The starting design is an antibody Fv, made of heavy-chain (HC) and light-chain (LC) variable domains, and modelling gives it no reliable position on its target, the thiamine S protein of Methanofollis. All structures and binding effects described here are computed rather than measured, and may be mistaken.

Target sequence: MECTLHFPREGVTLTYTGAAGDTWETALLSLGVNPDTVIVFANGVPVPQDDEIKIDEAEIISTCSRG

Starting design: VH: QVQLVQSGAEVKKPGASVKVSCKASGYTFTDYFMHWVRQAPGQGLEWMGYISPFTGKASYHQNFKDRVTMTRDTSISTAYMELSRLRSDDTAVYYCARDLLPHATTYIMAIWGQGTTVTVSS VL: DIVMSQSPSSLSASVGDRVTITCKSSQSLDFEVIGKNLLAWYQQKPGKSPKLLIYWASTLESGVPDRFSGSGSGTDFTLTISSLQPEDFATYYCQQTRDGTTFGQGTKLEIK

Backbone model:
Amino acid sequence: MECTLHFPREGVTLTYTGAAGDTWETALLSLGVNPDTVIVFANGVPVPQDDEIKIDEAEIISTCSRG
Amino acid sequence: QVQLVQSGAEVKKPGASVKVSCKASGYTFTDYFMHWVRQAPGQGLEWMGYISPFTGKASYHQNFKDRVTMTRDTSISTAYMELSRLRSDDTAVYYCARDLLPHATTYIMAIWGQGTTVTVSS
Amino acid sequence: DIVMSQSPSSLSASVGDRVTITCKSSQSLDFEVIGKNLLAWYQQKPGKSPKLLIYWASTLESGVPDRFSGSGSGTDFTLTISSLQPEDFATYYCQQTRDGTTFGQGTKLEIK
């Protein structure tokens, strides 16, 4: 499976390729992204990071926390 | 031990096509994105595009999208780049280069082939 | 496209010298999500393919001598060779990896 990951706040786009059954968390960790610092949006809707990747495009929104 | 070995030098006339091969060894071919980069004589490096050997999907730089095709044959761990409608300013060394990380395009090119010289002259 | 500008275009230096090459980008290369700057450095010797030296601005690639180091952030980056060796004669390229990829025009290092 292949999924394009957009980071709109950062203006960065990465492509992830992995096995069937890979989760959003697996993809984030493989890219060095701390899962606690982002929210995954699939088709404009936030999804749990332990969900399987079943689409070919998503947005990764960094959470703007104090600190 | 990780190695990318490219096909030999080519001489072409304007209007022809060229297909460069890049055979991978020493690693799992389908785990890493493959980039293609060219370098005209005395010039810098120009990124052309990449292919995922896992999916076979490619992405091309805007300057090449109408003339380049990137493919692969997983049974022989080989990537290909074909450039059509050649012009004299396509004369360059063409490199394949493997992405740094498995399963993602970082555009960081950790392993490079030896290069293939393509000369386009009438 | 993000434009990458290297300085100087060429230089000559003696074995043992400390050498500094700079690279400037037209946009910030800071990728806060991973805490890295999306900049790499390559060495290319005449007639050879490029070799990755440094990625994420300051991470040294495996097998690269520790006399090579990278620094900088945002738009301003530096490759440093702490004690120049005869085998360091080469052209050096910076590369941005934030928006697709583009390379700087290169810096030719000649050993005096």

Residues are numbered sequentially along each chain, not by an antibody scheme.

Round 1 pairs HC His103Ile with HC Thr105His, both in CDR-H3. Because the starting pose is uncertain, neither original residue has contacts that can be assigned. Predicted binding strength for the variant is lower than for the starting design, which remains the working design. The variant also lacks a settled pose, so contacts cannot explain the decline.

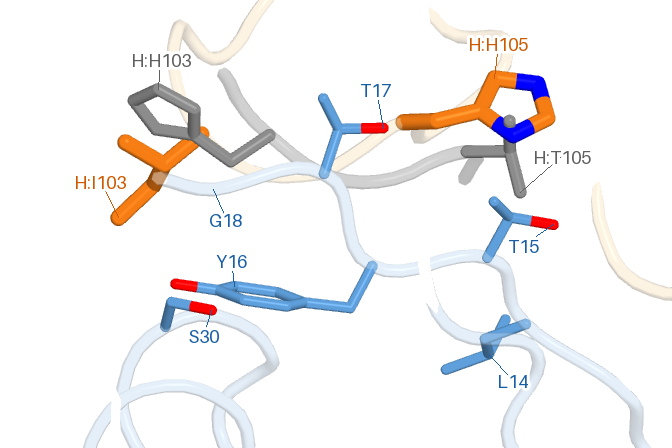
HC His103Ile and HC Thr105His with target Leu14 to Gly18 and Ser30, showing old side chains in gray, new ones in orange and target residues in blue. Dashes in these pictures mark polar contacts in a single prediction; some don't hold up in repeat predictions, and the text doesn't count them.

Round 2 combines HC Ala104Ile in CDR-H3 with LC Val33Pro in CDR-L1, again at residues with no assignable partners. Following these edits, the complex is predicted to be far more stable, and both enter the working design. A defined pose now emerges, with HC Ile104 against target Leu14 and Leu31, and LC Pro33 against target Phe7, Glu10 and Val33. Isoleucine may reach a hydrophobic surface that alanine cannot, and proline may stiffen its loop while adding nonpolar contact. This round alone cannot divide the credit between them.

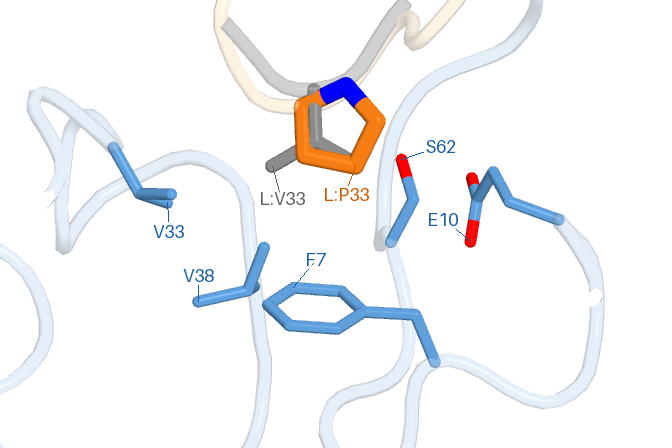
LC Val33Pro with target Phe7, Glu10, Val33, Val38 and Ser62.

Round 3 makes HC Phe54Leu in CDR-H2, where the phenylalanine rests on target Gly18. With this edit, predicted affinity holds about steady, and the working design keeps phenylalanine. The leucine lies against target Thr17 and Gly18, both in a strand. One nonpolar side chain seems to serve about as well as the other, which suggests that the aromatic ring offers nothing special here.

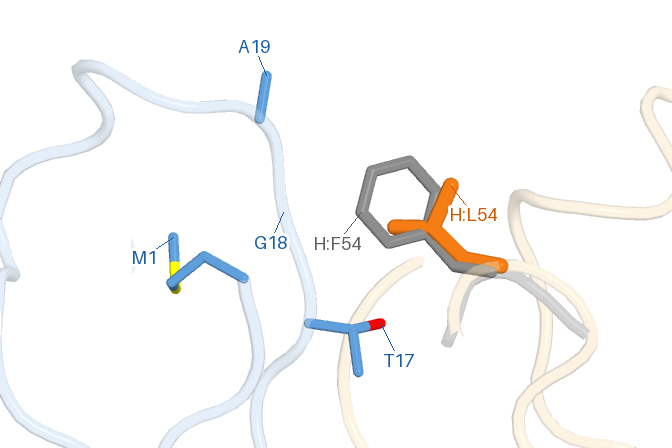
HC Phe54Leu with target Met1, Thr17, Gly18 and Ala19.

Round 4 makes LC Phe31Val in CDR-L1, replacing a ring that contacts target Phe7, Glu10 and Val12. The variant is predicted to be a far worse binder than the working design and is set aside. Valine still meets target Glu10 and Val12 but no longer reaches Phe7. Elsewhere, LC Ile34 loses target Leu31 and Gly32, while HC Ile104 picks up target Tyr16. The short, branched side chain probably underfills the space occupied by the ring, letting the neighbouring part of the loop shift.

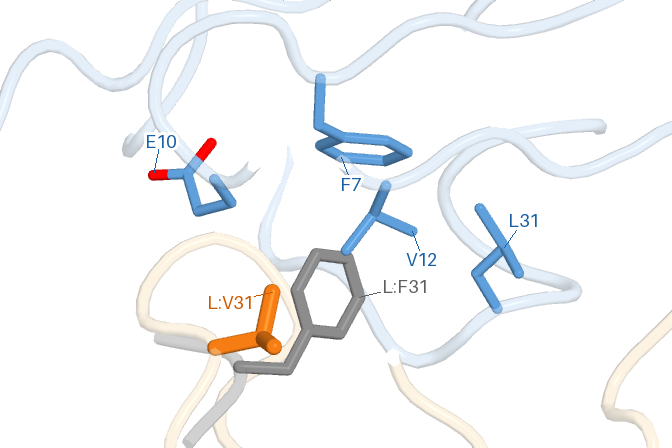
LC Phe31Val with target Phe7, Glu10, Val12 and Leu31.

Round 5 makes LC Arg98Tyr in CDR-L3. The arginine lies against target Glu10 and hydrogen-bonds to its backbone. Computed binding strength is roughly level with that of the working design, so arginine stays. Tyrosine preserves both interactions and adds contact with target Val12. A bond to the backbone needs no positive charge, which may be why a long, neutral side chain can stand in.

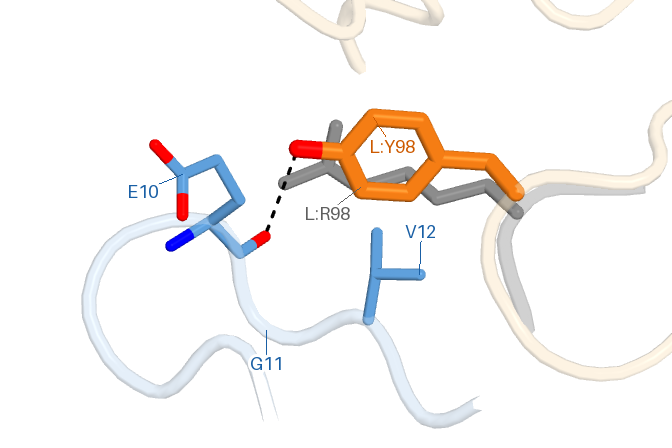
LC Arg98Tyr with target Glu10, Gly11 and Val12.

Round 6 makes HC Ile104Ser, at the CDR-H3 residue that sits on target Leu14 and Leu31. After the edit, the modelled complex is far less stable, and isoleucine is retained. The variant cannot be placed reliably on the target. The two target leucines, one from a strand and one from a helix, form a greasy patch that a small polar serine is unlikely to cover. This single edit supports an anchoring role for HC Ile104, though it says nothing about the contribution of LC Pro33.

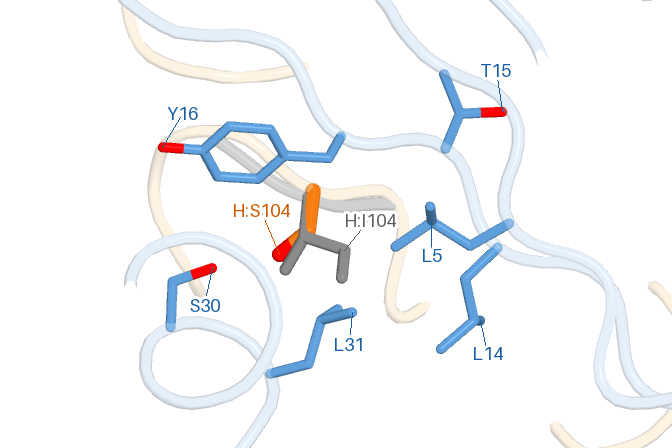
HC Ile104Ser with target Leu5, Leu14, Tyr16, Ser30 and Leu31.

Round 7 makes LC Glu32Asp in CDR-L1, where the glutamate holds its negative charge close to that of target Glu10. Should the binder carry this edit, its affinity is expected to stay about the same, and the working design is unchanged. The shorter aspartate only grazes target Glu10. It may ease the repulsion somewhat, but it keeps the negative charge and supplies no evident attraction.

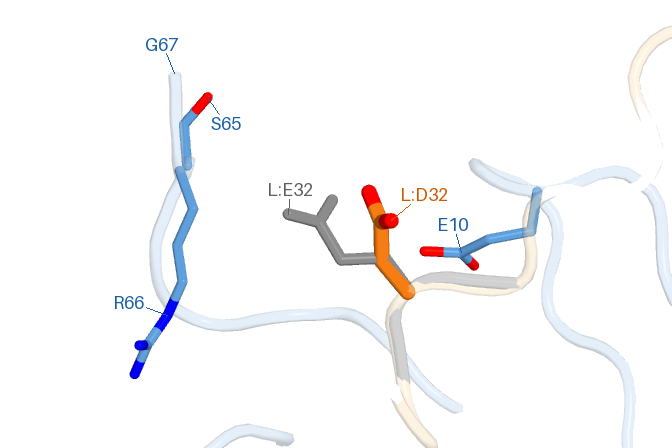
LC Glu32Asp with target Glu10, Ser65, Arg66 and Gly67.

Round 8 introduces LC Ile34Trp and LC Leu38Trp together in CDR-L1. The isoleucine nestles against target Leu31, Gly32 and Val33, where a helix gives way to a loop, and the leucine makes only marginal contact with target Val12. The variant is computed to be a much poorer binder than the working design, and neither edit is kept. No dependable pose remains. Tryptophan may be too bulky at one or both sites, but the two effects cannot be separated.

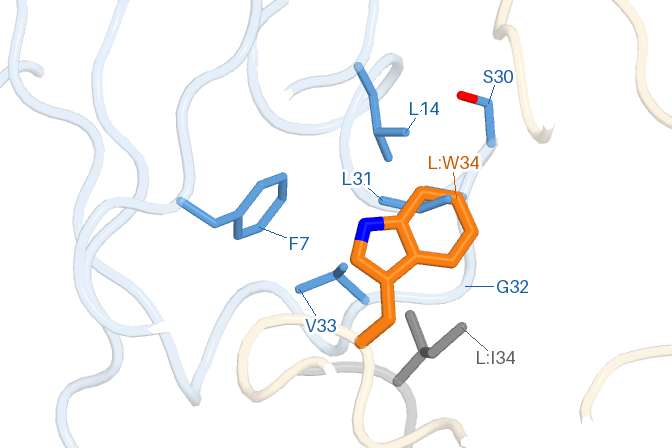
LC Ile34Trp, with the variant overlaid on the working design's pose, beside target Phe7, Leu14 and Ser30 to Val33.

Round 9 makes LC Glu32Ser, returning to the acidic residue next to target Glu10. Predicted binding strength is higher than for the working design, and the edit is carried forward. The serine forms a hydrogen bond with target Glu10. Given that aspartate makes little difference, the likely benefit lies in exchanging a like charge for a neutral hydrogen-bond donor, which merely shortening the acid does not achieve.

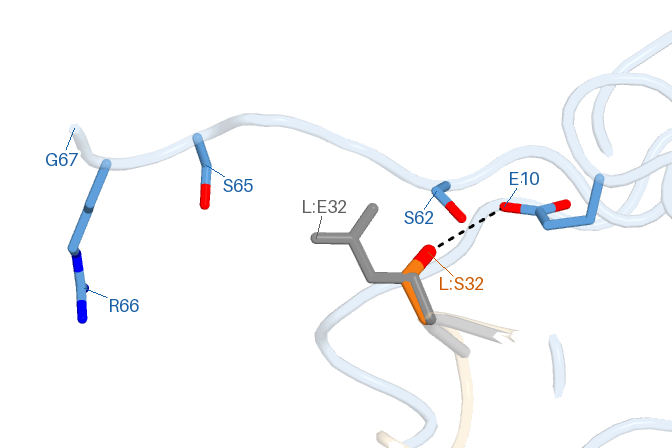
LC Glu32Ser with target Glu10, Ser62, Ser65, Arg66 and Gly67.

Round 10 makes LC Phe31Leu. In the updated working design, this phenylalanine touches target Leu31 as well as Phe7, Glu10 and Val12. Following the edit, the complex is predicted to be much less stable, so phenylalanine remains. The variant has no well-defined pose from which to read contacts. Leucine is larger than valine and also hydrophobic, so the site appears to need the breadth or flat shape of a ring, perhaps to pair with target Phe7.

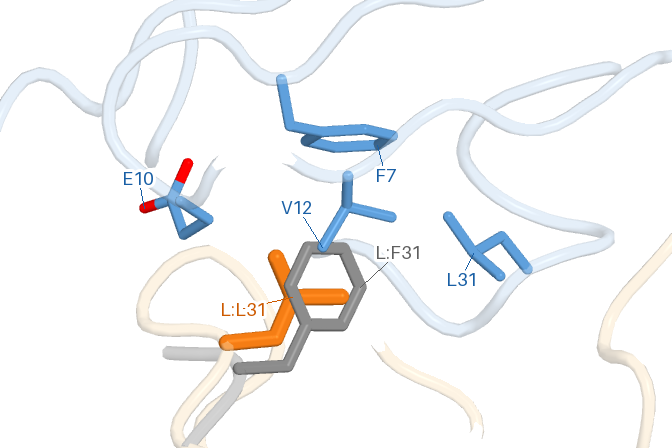
LC Phe31Leu with target Phe7, Glu10, Val12 and Leu31.

Round 11 couples LC Phe31Tyr with LC Arg98Asn. The phenylalanine has the same partners as before, and the arginine hydrogen-bonds to the backbone of target Glu10. With both edits, affinity is expected to fall steeply, and neither is adopted. The placement on the target again becomes uncertain. Tyrosine might push a hydroxyl into nonpolar surroundings, and asparagine might be too short to reach the target backbone. Either or both could account for the loss.

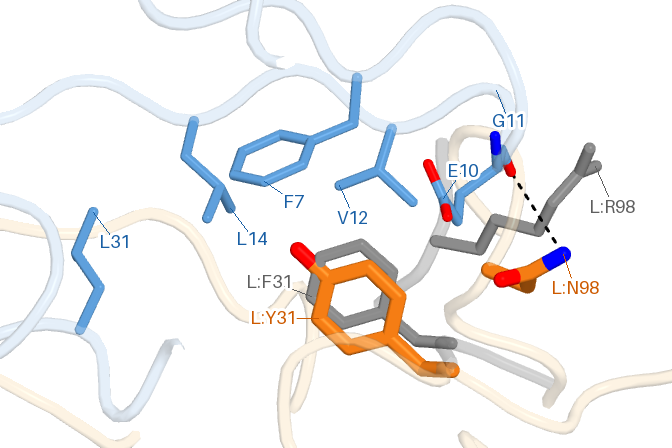
LC Phe31Tyr and LC Arg98Asn with target Phe7, Glu10, Gly11, Val12, Leu14 and Leu31.

Round 12 makes HC Phe54Asn, replacing the CDR-H2 ring that lies on target Gly18. The variant is predicted to be a better binder than the working design and takes its place. The asparagine hydrogen-bonds to target Thr17 and to the backbone of target Gly18. This stretch of strand presents polar groups, and an amide can probably satisfy them where phenylalanine and leucine only cover them.

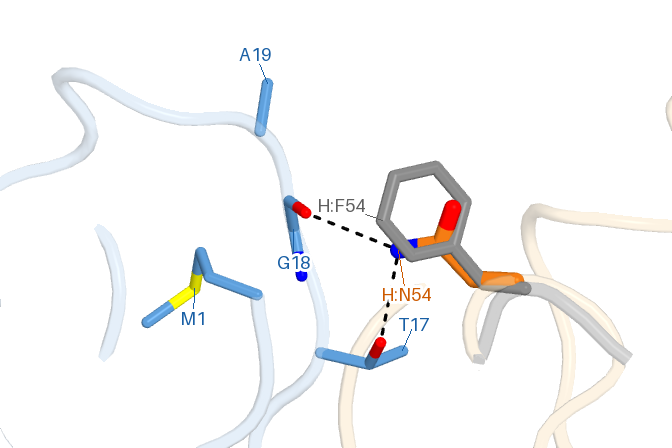
HC Phe54Asn with target Met1, Thr17, Gly18 and Ala19.

Round 13 makes HC Ile104Gln, at the residue bridging target Leu14 and Leu31. Modelled binding strength is far lower than for the working design, which keeps isoleucine. Glutamine still touches target Leu31 and gains a hydrogen bond to the backbone of target Ser30, but it leaves Leu14. In addition, HC Asn54 loses its bond to the target Gly18 backbone, and LC Phe31 and LC Ile34 both part from target Leu31. As with serine, a polar group seems ill suited to the leucine patch, and the new bond evidently does not compensate.

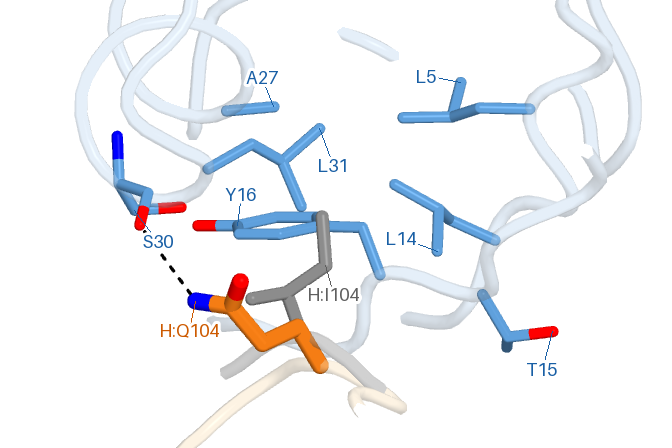
HC Ile104Gln with target Leu5, Leu14, Tyr16, Ala27, Ser30 and Leu31.

Round 14 makes HC Asn54Leu, where the asparagine hydrogen-bonds to target Thr17 and the Gly18 backbone. After this edit, the computed complex is less stable, and asparagine is kept. Leucine rests against the same target residues but forms no hydrogen bonds with them. That it matches phenylalanine in round 3 yet trails asparagine here suggests that the advantage comes from polar bonding.

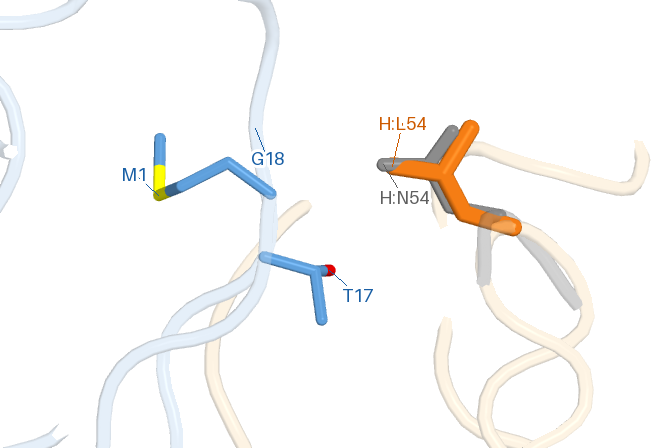
HC Asn54Leu with target Met1, Thr17 and Gly18.

Round 15 makes LC Ile34Phe, at the CDR-L1 residue that fits against target Leu31, Gly32 and Val33. Should the binder carry this edit, its affinity is predicted to drop sharply, so isoleucine stays. The variant has no trustworthy pose, and its contacts are unknown. A rigid ring may not fit at the end of the target helix. That reading agrees with round 8, although the tryptophan there comes with a second edit.

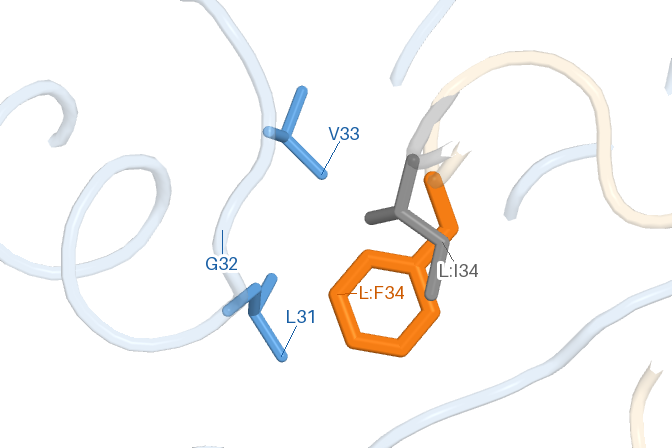
LC Ile34Phe with target Leu31, Gly32 and Val33.

The best design of the series is the working design from round 12. It carries HC Phe54Asn, HC Ala104Ile, LC Glu32Ser and LC Val33Pro, has a confidently modelled interface, and is predicted to bind far better than the starting design.

Final design: VH: QVQLVQSGAEVKKPGASVKVSCKASGYTFTDYFMHWVRQAPGQGLEWMGYISPNTGKASYHQNFKDRVTMTRDTSISTAYMELSRLRSDDTAVYYCARDLLPHITTYIMAIWGQGTTVTVSS VL: DIVMSQSPSSLSASVGDRVTITCKSSQSLDFSPIGKNLLAWYQQKPGKSPKLLIYWASTLESGVPDRFSGSGSGTDFTLTISSLQPEDFATYYCQQTRDGTTFGQGTKLEIK

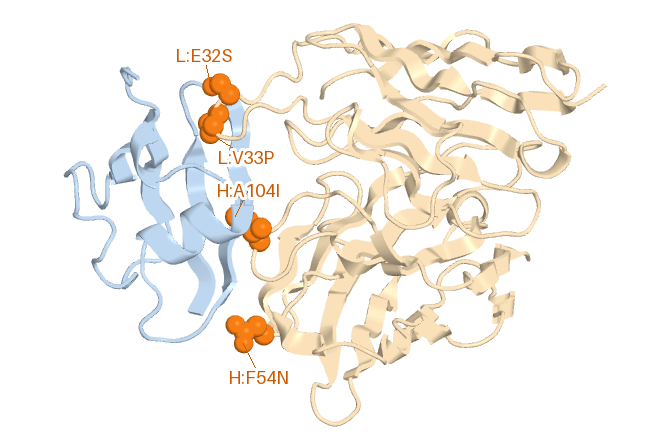
The whole final complex, with the target in pale blue, the binder in pale orange and side chains that differ from the start as orange spheres.

The predictions favor a binder that covers the target's nonpolar surface with closely fitting hydrophobic side chains. HC Ile104 sits on target Leu14 and Leu31, and LC Phe31 spreads over target Phe7, Glu10, Val12 and Leu31. LC Ile34 meets target Leu31 to Val33. LC Pro33 adds contact with target Phe7, Glu10 and Val33, although it is never tested alone.

Around this core, the predictions favor hydrogen-bonding side chains: asparagine at HC 54 for target Thr17 and Gly18, and serine at LC 32 for target Glu10. At LC 98, arginine and tyrosine both reach the target Glu10 backbone and fare about equally. HC His103 and HC Thr105 pair backbone to backbone with target Thr17 and Thr15, respectively, but are edited only jointly and in the starting design. HC Phe33 and HC Tyr50 also meet that strand, and HC Thr55 and HC Lys57 contact target Glu2, though none of these is varied.

The predictions argue most strongly against polar residues at HC 104, smaller aliphatic residues at LC 31 and bulky aromatics at LC 34. Less severely, they disfavor an acid at LC 32 and a purely nonpolar side chain at HC 54.